Client: The target is an endonuclease from the Parcubacteria group: MSYIVYILKSDSKNKFYIGCTSKLEKRIFYHNNGKNKSTKPYKPWRIIYTEKFENKNDAYRKEWFLKHPNGYKNKKSILLKYGGVG

The starting nanobody is: QVQLVETGGGLVQPGGSLRLSCTASGFTANPIYDTWYRQAPGKQRELVAVILVSLGLINYTDSVRGRFTISRDNTKNMVYLQMNSLKPEDTAVYYCNVLGGPSWGQGTQVTVSS

Modelled complex:
């Protein structure tokens, strides 16, 4: 079973969302259909990054890393490359 | 830089069909994930269809399920949206978007009117 760490970029605001899911094809609609209170105000969302893991704990560790200050440089590099600056 | 070109739009009567195409350039590898969005006048861009190429998983927004089909031709690096049984509410500019591509193309206009 694959677990996907993903980053979304809002099309309407300069906002990013980091998550992890085994069902990204459902999760992206969940966000774009306004089902998540924190992402609803900034619809629509598009995927700008994915990373696949076979181990759930590795995926959760990466998601935590991207959200944590120690992961800031990696997150910034991804956001600069894919986040609409270019 | 990724460049996206959408084609295949046009004017069609209700019940008609159109096939949209998307070419993405600036990538040397196949994208993992392809999407179609649409934007009607005065509305936000909305997600219509998604395909996870490596997993073979597909999903659609409820209003188009059973009428639209997303597909990919890896040999041509083309993404398609087959739109059948078109309705006036499908009128919009349609955009493709692929993983690793932060930009939007110009889109292709689909107009469904009698």

Consultant: All structures and binding effects here are computed predictions that experiments would have to confirm.

Client: Numbering each chain sequentially, the first round makes Leu52→Ile and Asn59→Lys in the binder. Leu52 touches target Leu24 and Glu25; Asn59 touches Phe29 and hydrogen-bonds to Glu25's backbone. Would this variant outcompete the starting design, our template?

Consultant: Plausibly not; they look evenly matched in prediction. Ile52 keeps both contacts. Lys59 trades the hydrogen bond for contact with target Lys26, and binder Thr61 leaves Phe29. Gains and losses may cancel.

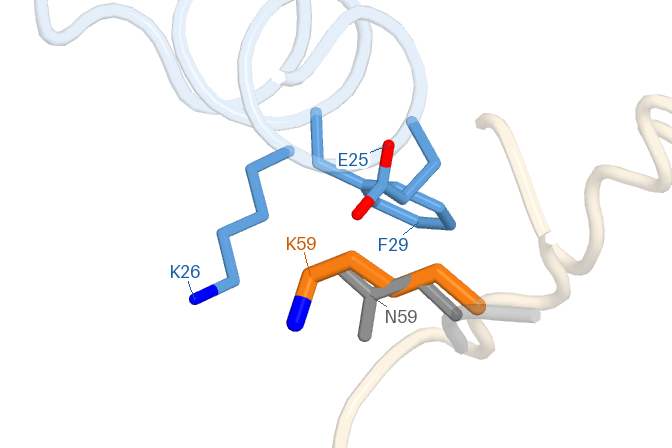
Asn59→Lys, with the old side chain gray, the new one orange, and target Glu25, Lys26 and Phe29 blue. The close-ups each come from a single predicted structure, whose polar contacts are dashed; the text follows the consensus of the predictions, so the two can differ.

Client: Binder Gly101 grazes target Arg46. Does Gly101→Tyr improve recognition?

Consultant: No; predicted recognition is about the same. Tyr101 makes a backbone hydrogen bond to Arg46, but its ring apparently adds little.

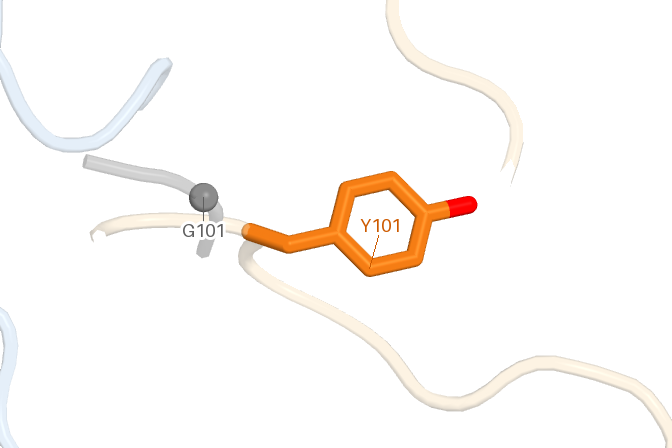
Gly101→Tyr, with no target residue close enough to draw.

Client: Binder Tyr33 rests against target Ile47. Would Tyr33→Lys tighten or loosen the grip?

Consultant: Loosen it greatly, the predictions say. No reliable bound arrangement emerges, perhaps because a charge suits this hydrophobic spot poorly.

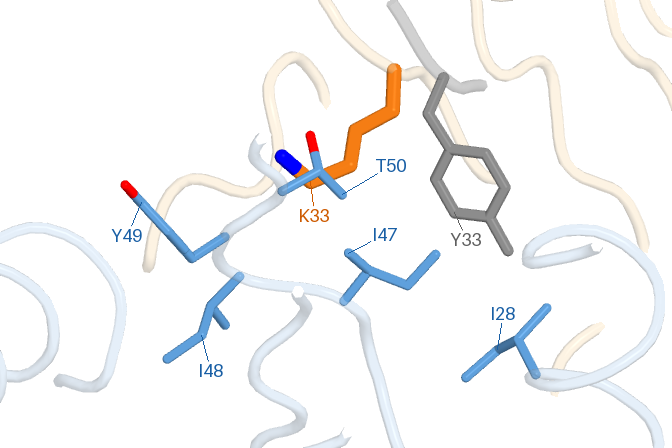
Tyr33→Lys beside target Ile28, Ile47, Ile48, Tyr49 and Thr50.

Client: Would Tyr33→Ile, at that same contact with target Ile47, outcompete the template?

Consultant: Yes, it is predicted to, and it becomes the template. Ile33 touches both Leu24 and Ile47, suggesting that a branched hydrocarbon fits this greasy patch. Binder Gln44 and Ser103 gain hydrogen bonds to target Lys43 and Arg46, and binder Val50 reaches Ile28.

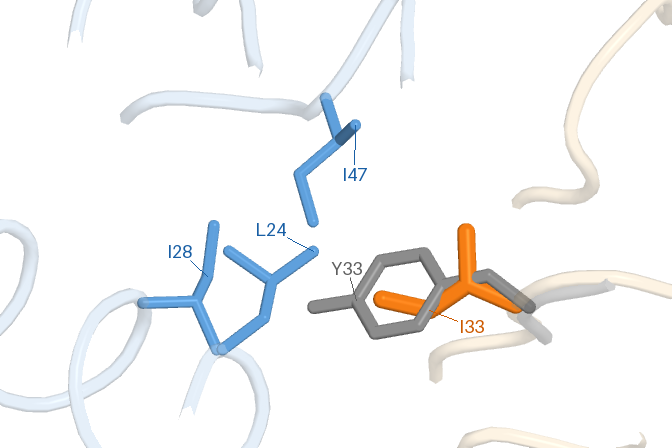
Tyr33→Ile beside target Leu24, Ile28 and Ile47.

Client: Binder Leu52 leans on target Leu24. Does Leu52→Phe improve recognition?

Consultant: No, predicted recognition worsens sharply, and the binder cannot be placed with confidence. Isoleucine is tolerated here, so the rigid ring may be too bulky.

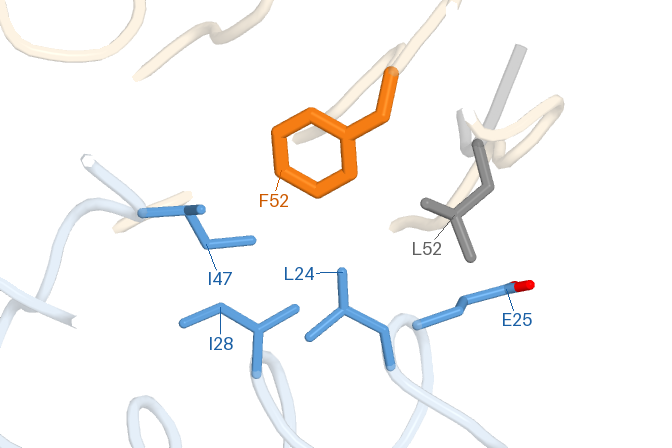
Leu52→Phe beside target Leu24, Glu25, Ile28 and Ile47.

Client: Binder Ile33 touches target Leu24 and Ile47. Would Ile33→Trp tighten or loosen the grip?

Consultant: Neither, as modelled. Tryptophan adds target Ile4, Glu25 and a hydrogen bond to Thr50, but binder Gln44, Val50 and Leu52 each lose an interaction, possibly offsetting that reach. Ile33 stays.

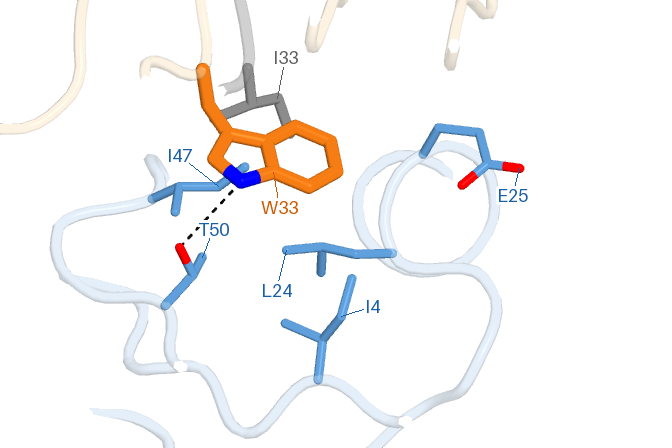
Ile33→Trp among target Ile4, Leu24, Glu25, Ile47 and Thr50.

Client: Binder Leu52 meets target Leu24, while Asn59 holds Glu25 and Phe29. Would Leu52→Asn with Asn59→Phe outcompete the template?

Consultant: No, it is expected to lose heavily, with no trustworthy placement. Making position 52 polar or removing Asn59's hydrogen bond while adding bulk could be responsible; the pair cannot be separated.

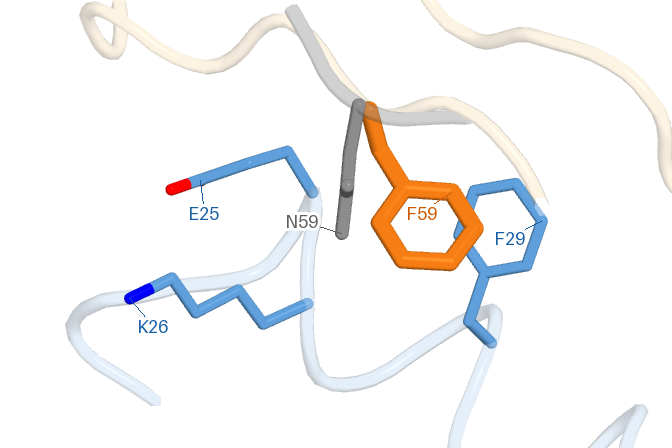
Asn59→Phe, laid onto the earlier design's pose, beside target Glu25, Lys26 and Phe29.

Client: Binder Ser103 hydrogen-bonds to target Arg46. Does Ser103→Gln improve recognition?

Consultant: No; computed recognition is essentially unaffected. Glutamine lies against Arg46 and bonds to target Asp11 instead, apparently an even exchange.

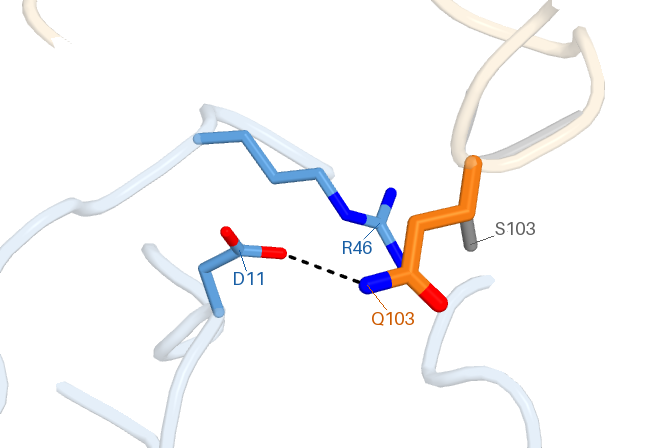
Ser103→Gln beside target Asp11 and Arg46.

Client: With binder Ile33 on target Leu24 and Ile47, and Ser103 bonded to Arg46, would Ile33→Val plus Ser103→Asn tighten or loosen the grip?

Consultant: Loosen it severely, by prediction. No dependable structure is available to explain why. Valine may be too short for the patch, but Asn103 could also be responsible.

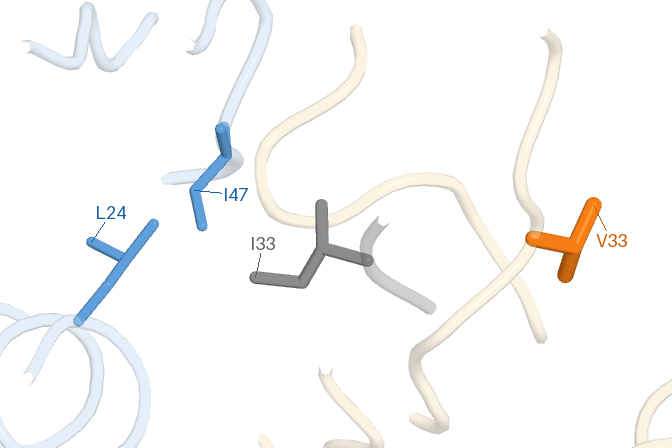
Ile33→Val, laid onto the earlier design's pose, beside target Leu24 and Ile47.

Client: Binder Leu99 sits against target Ile47 and Ile48. Would Leu99→Trp outcompete the template?

Consultant: No, it is predicted to lose. Tryptophan leaves both isoleucines for target Tyr82. Binder Leu55 and Gly101 gain interactions while Ile33, Gln44 and Val50 lose some, suggesting that the large ring shifts the fit.

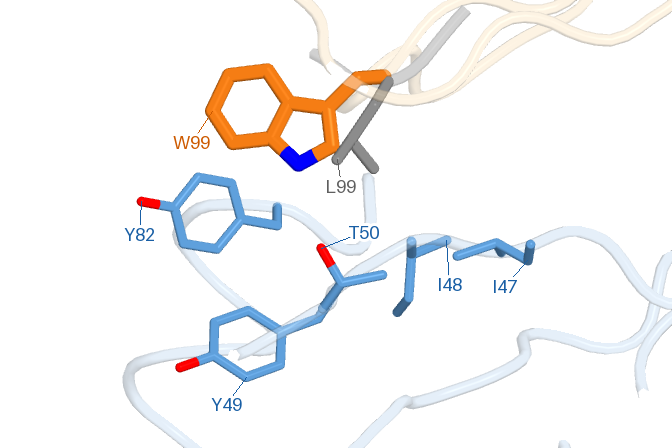
Leu99→Trp beside target Ile47, Ile48, Tyr49, Thr50 and Tyr82.

Client: Binder Asp34 and Gly101 have no consistent target contact. Does Asp34→Leu with Gly101→Ala improve recognition?

Consultant: Yes, predicted recognition improves, and both enter the template. Ala101 and Pro102 make backbone hydrogen bonds to target Arg46. Binder Ile33 trades Leu24 for Thr50, while Gln44 and Val50 each lose an interaction. Alanine may steady the loop, though Leu34, still without a partner, could help indirectly.

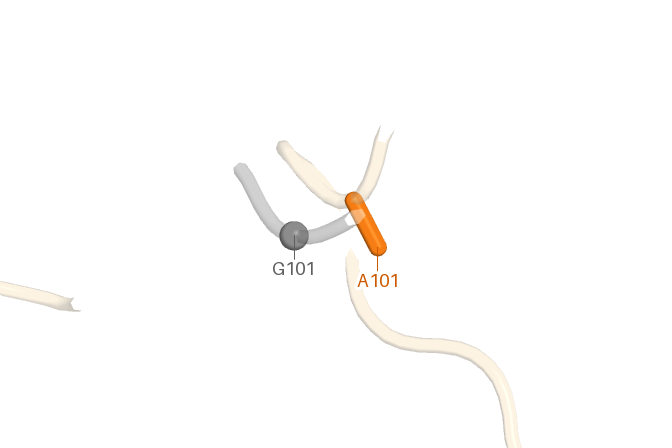
Gly101→Ala, with no target residue near enough to show.

Client: Binder Leu52 touches target Leu24 and Glu25; Asn59 touches Phe29 and bonds to Glu25's backbone. Would Leu52→His with Asn59→Ser tighten or loosen the grip?

Consultant: Loosen it, as computed. His52 only brushes target Ile4, and Ser59 keeps its neighbours without the hydrogen bond. Losing the leucine's packing, that bond, or both may explain it.

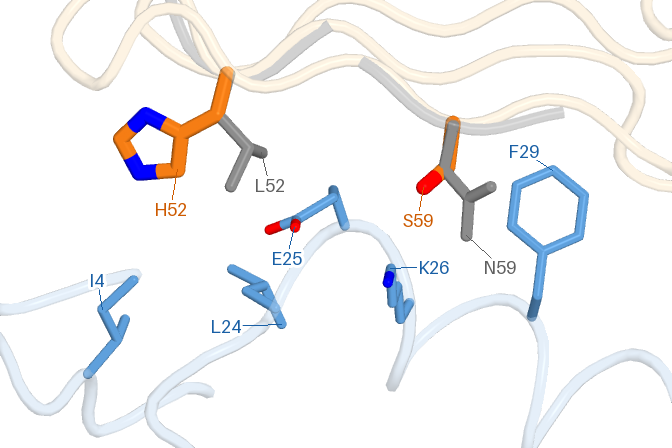
Leu52→His and Asn59→Ser beside target Ile4, Leu24, Glu25, Lys26 and Phe29.

Client: Binder Leu57 lies against target Glu25. Would Leu57→Arg outcompete the template?

Consultant: Yes, it is expected to, and Arg57 is carried forward. It keeps that contact, adds a salt bridge to Glu25 and hydrogen-bonds to target Ser22's backbone. A long, positive side chain probably suits this acidic neighbour better.

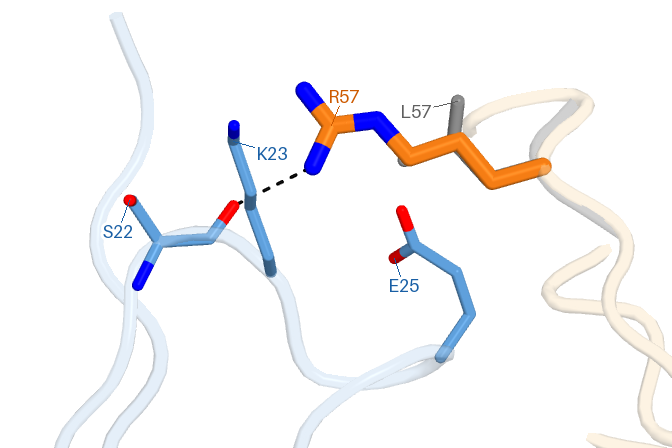
Leu57→Arg beside target Ser22, Lys23 and Glu25.

Client: Binder Ile33 now touches target Ile47 and Thr50, while Leu55 skims Ile4 and Lys52. Does Ile33→Asn with Leu55→Ala improve recognition?

Consultant: No, modelled recognition worsens. Asn33 hydrogen-bonds to Thr50 but leaves Ile47, and Ala55 has no lasting contact. Lost hydrophobic packing is a plausible cause, though neither replacement is isolated.

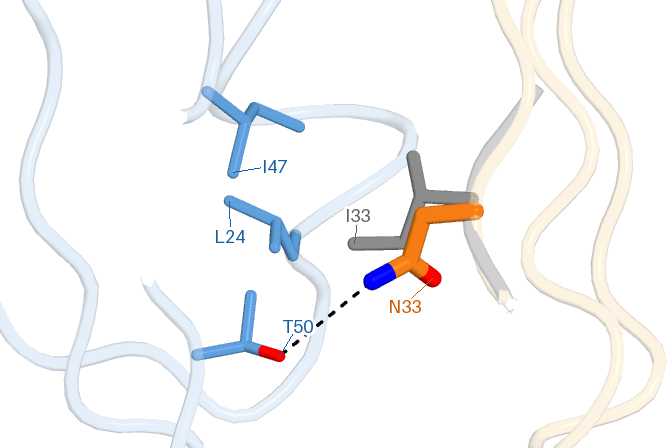
Ile33→Asn beside target Leu24, Ile47 and Thr50.

Client: Binder Arg57 engages target Ser22 and Glu25, and Ile58 hardly reaches Glu25. Would Arg57→Lys with Ile58→His tighten or loosen the grip?

Consultant: Likely neither, the predictions suggest, so the template stands. Lys57 touches Glu25 without the salt bridge or Ser22 bond, and His58 remains marginal. Positive charge nearby may matter more than those particular bonds.

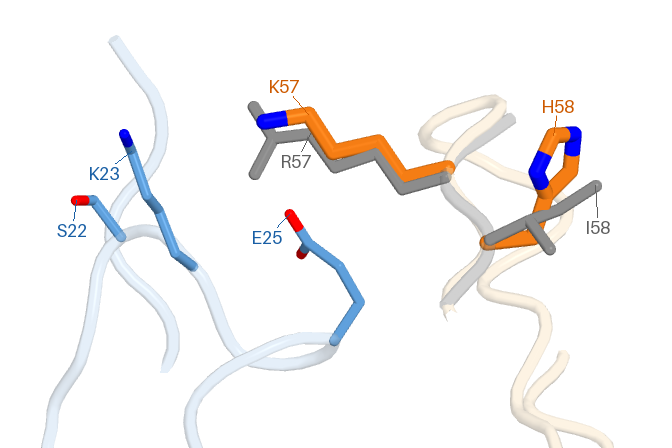
Arg57→Lys and Ile58→His beside target Ser22, Lys23 and Glu25.

Client: Binder Leu99 touches target Ile47, Ile48 and Tyr49; Gly100 has no regular partner. Would Leu99→Asn with Gly100→Arg outcompete the template?

Consultant: Yes, it is predicted to, and both are kept. Asn99 touches Ile47 and hydrogen-bonds to Thr50, while Arg100 lies against target Tyr49 and Tyr82, as arginine often does with aromatic rings. Binder Asn30 pairs backbones with target Lys52, and Pro31 reaches Ile4, although binder Ile33 and Thr61 lose Ile47 and Phe29. Broader coverage of the target's strands may explain the pair's gain.

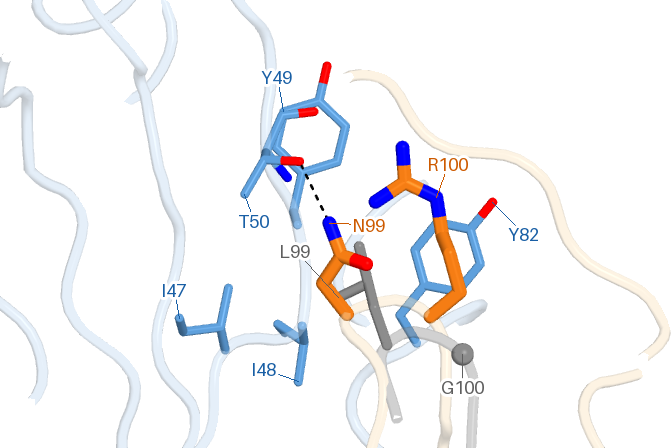
Leu99→Asn and Gly100→Arg beside target Ile47, Ile48, Tyr49, Thr50 and Tyr82.

Client: Which design is best overall?

Consultant: The one carrying Tyr33→Ile, Asp34→Leu, Leu57→Arg, Leu99→Asn, Gly100→Arg and Gly101→Ala. Its interface is confidently modelled, and it is predicted to bind far better than the start: QVQLVETGGGLVQPGGSLRLSCTASGFTANPIILTWYRQAPGKQRELVAVILVSLGRINYTDSVRGRFTISRDNTKNMVYLQMNSLKPEDTAVYYCNVNRAPSWGQGTQVTVSS

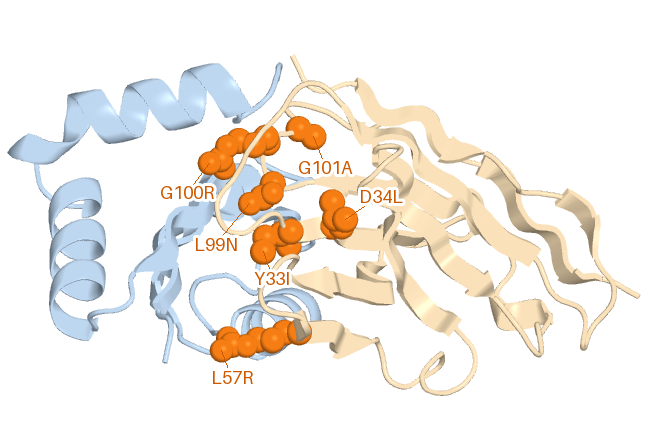
The final complex, with the target pale blue, the binder pale orange and side chains that differ from the start as orange spheres.

Client: What does this target want from a binder?

Consultant: The predictions favor hydrophobic side chains facing target Leu24: isoleucine at binder position 33, where tryptophan does about as well, and leucine or isoleucine at 52. They favor a positive residue at 57, beside target Glu25. Asn99 with Arg100 suits target Thr50, Tyr49 and Tyr82, and Leu34 with Ala101 accompanies backbone bonding to Arg46, though each is supported only as a pair.

Unvaried binder residues also carry the modelled interface. Leu47 and Val50 cover the target helix around Phe29, as does the retained Asn59. Tyr37 and Gln44 bond to the backbones of target Trp45 and Lys43, while binder Arg45 and Trp104 engage Asp11.

The predictions argue against lysine at 33, phenylalanine at 52 and tryptophan at 99. Less certainly, because they come from paired replacements, they also disfavor valine or asparagine at 33 and polar residues at 52.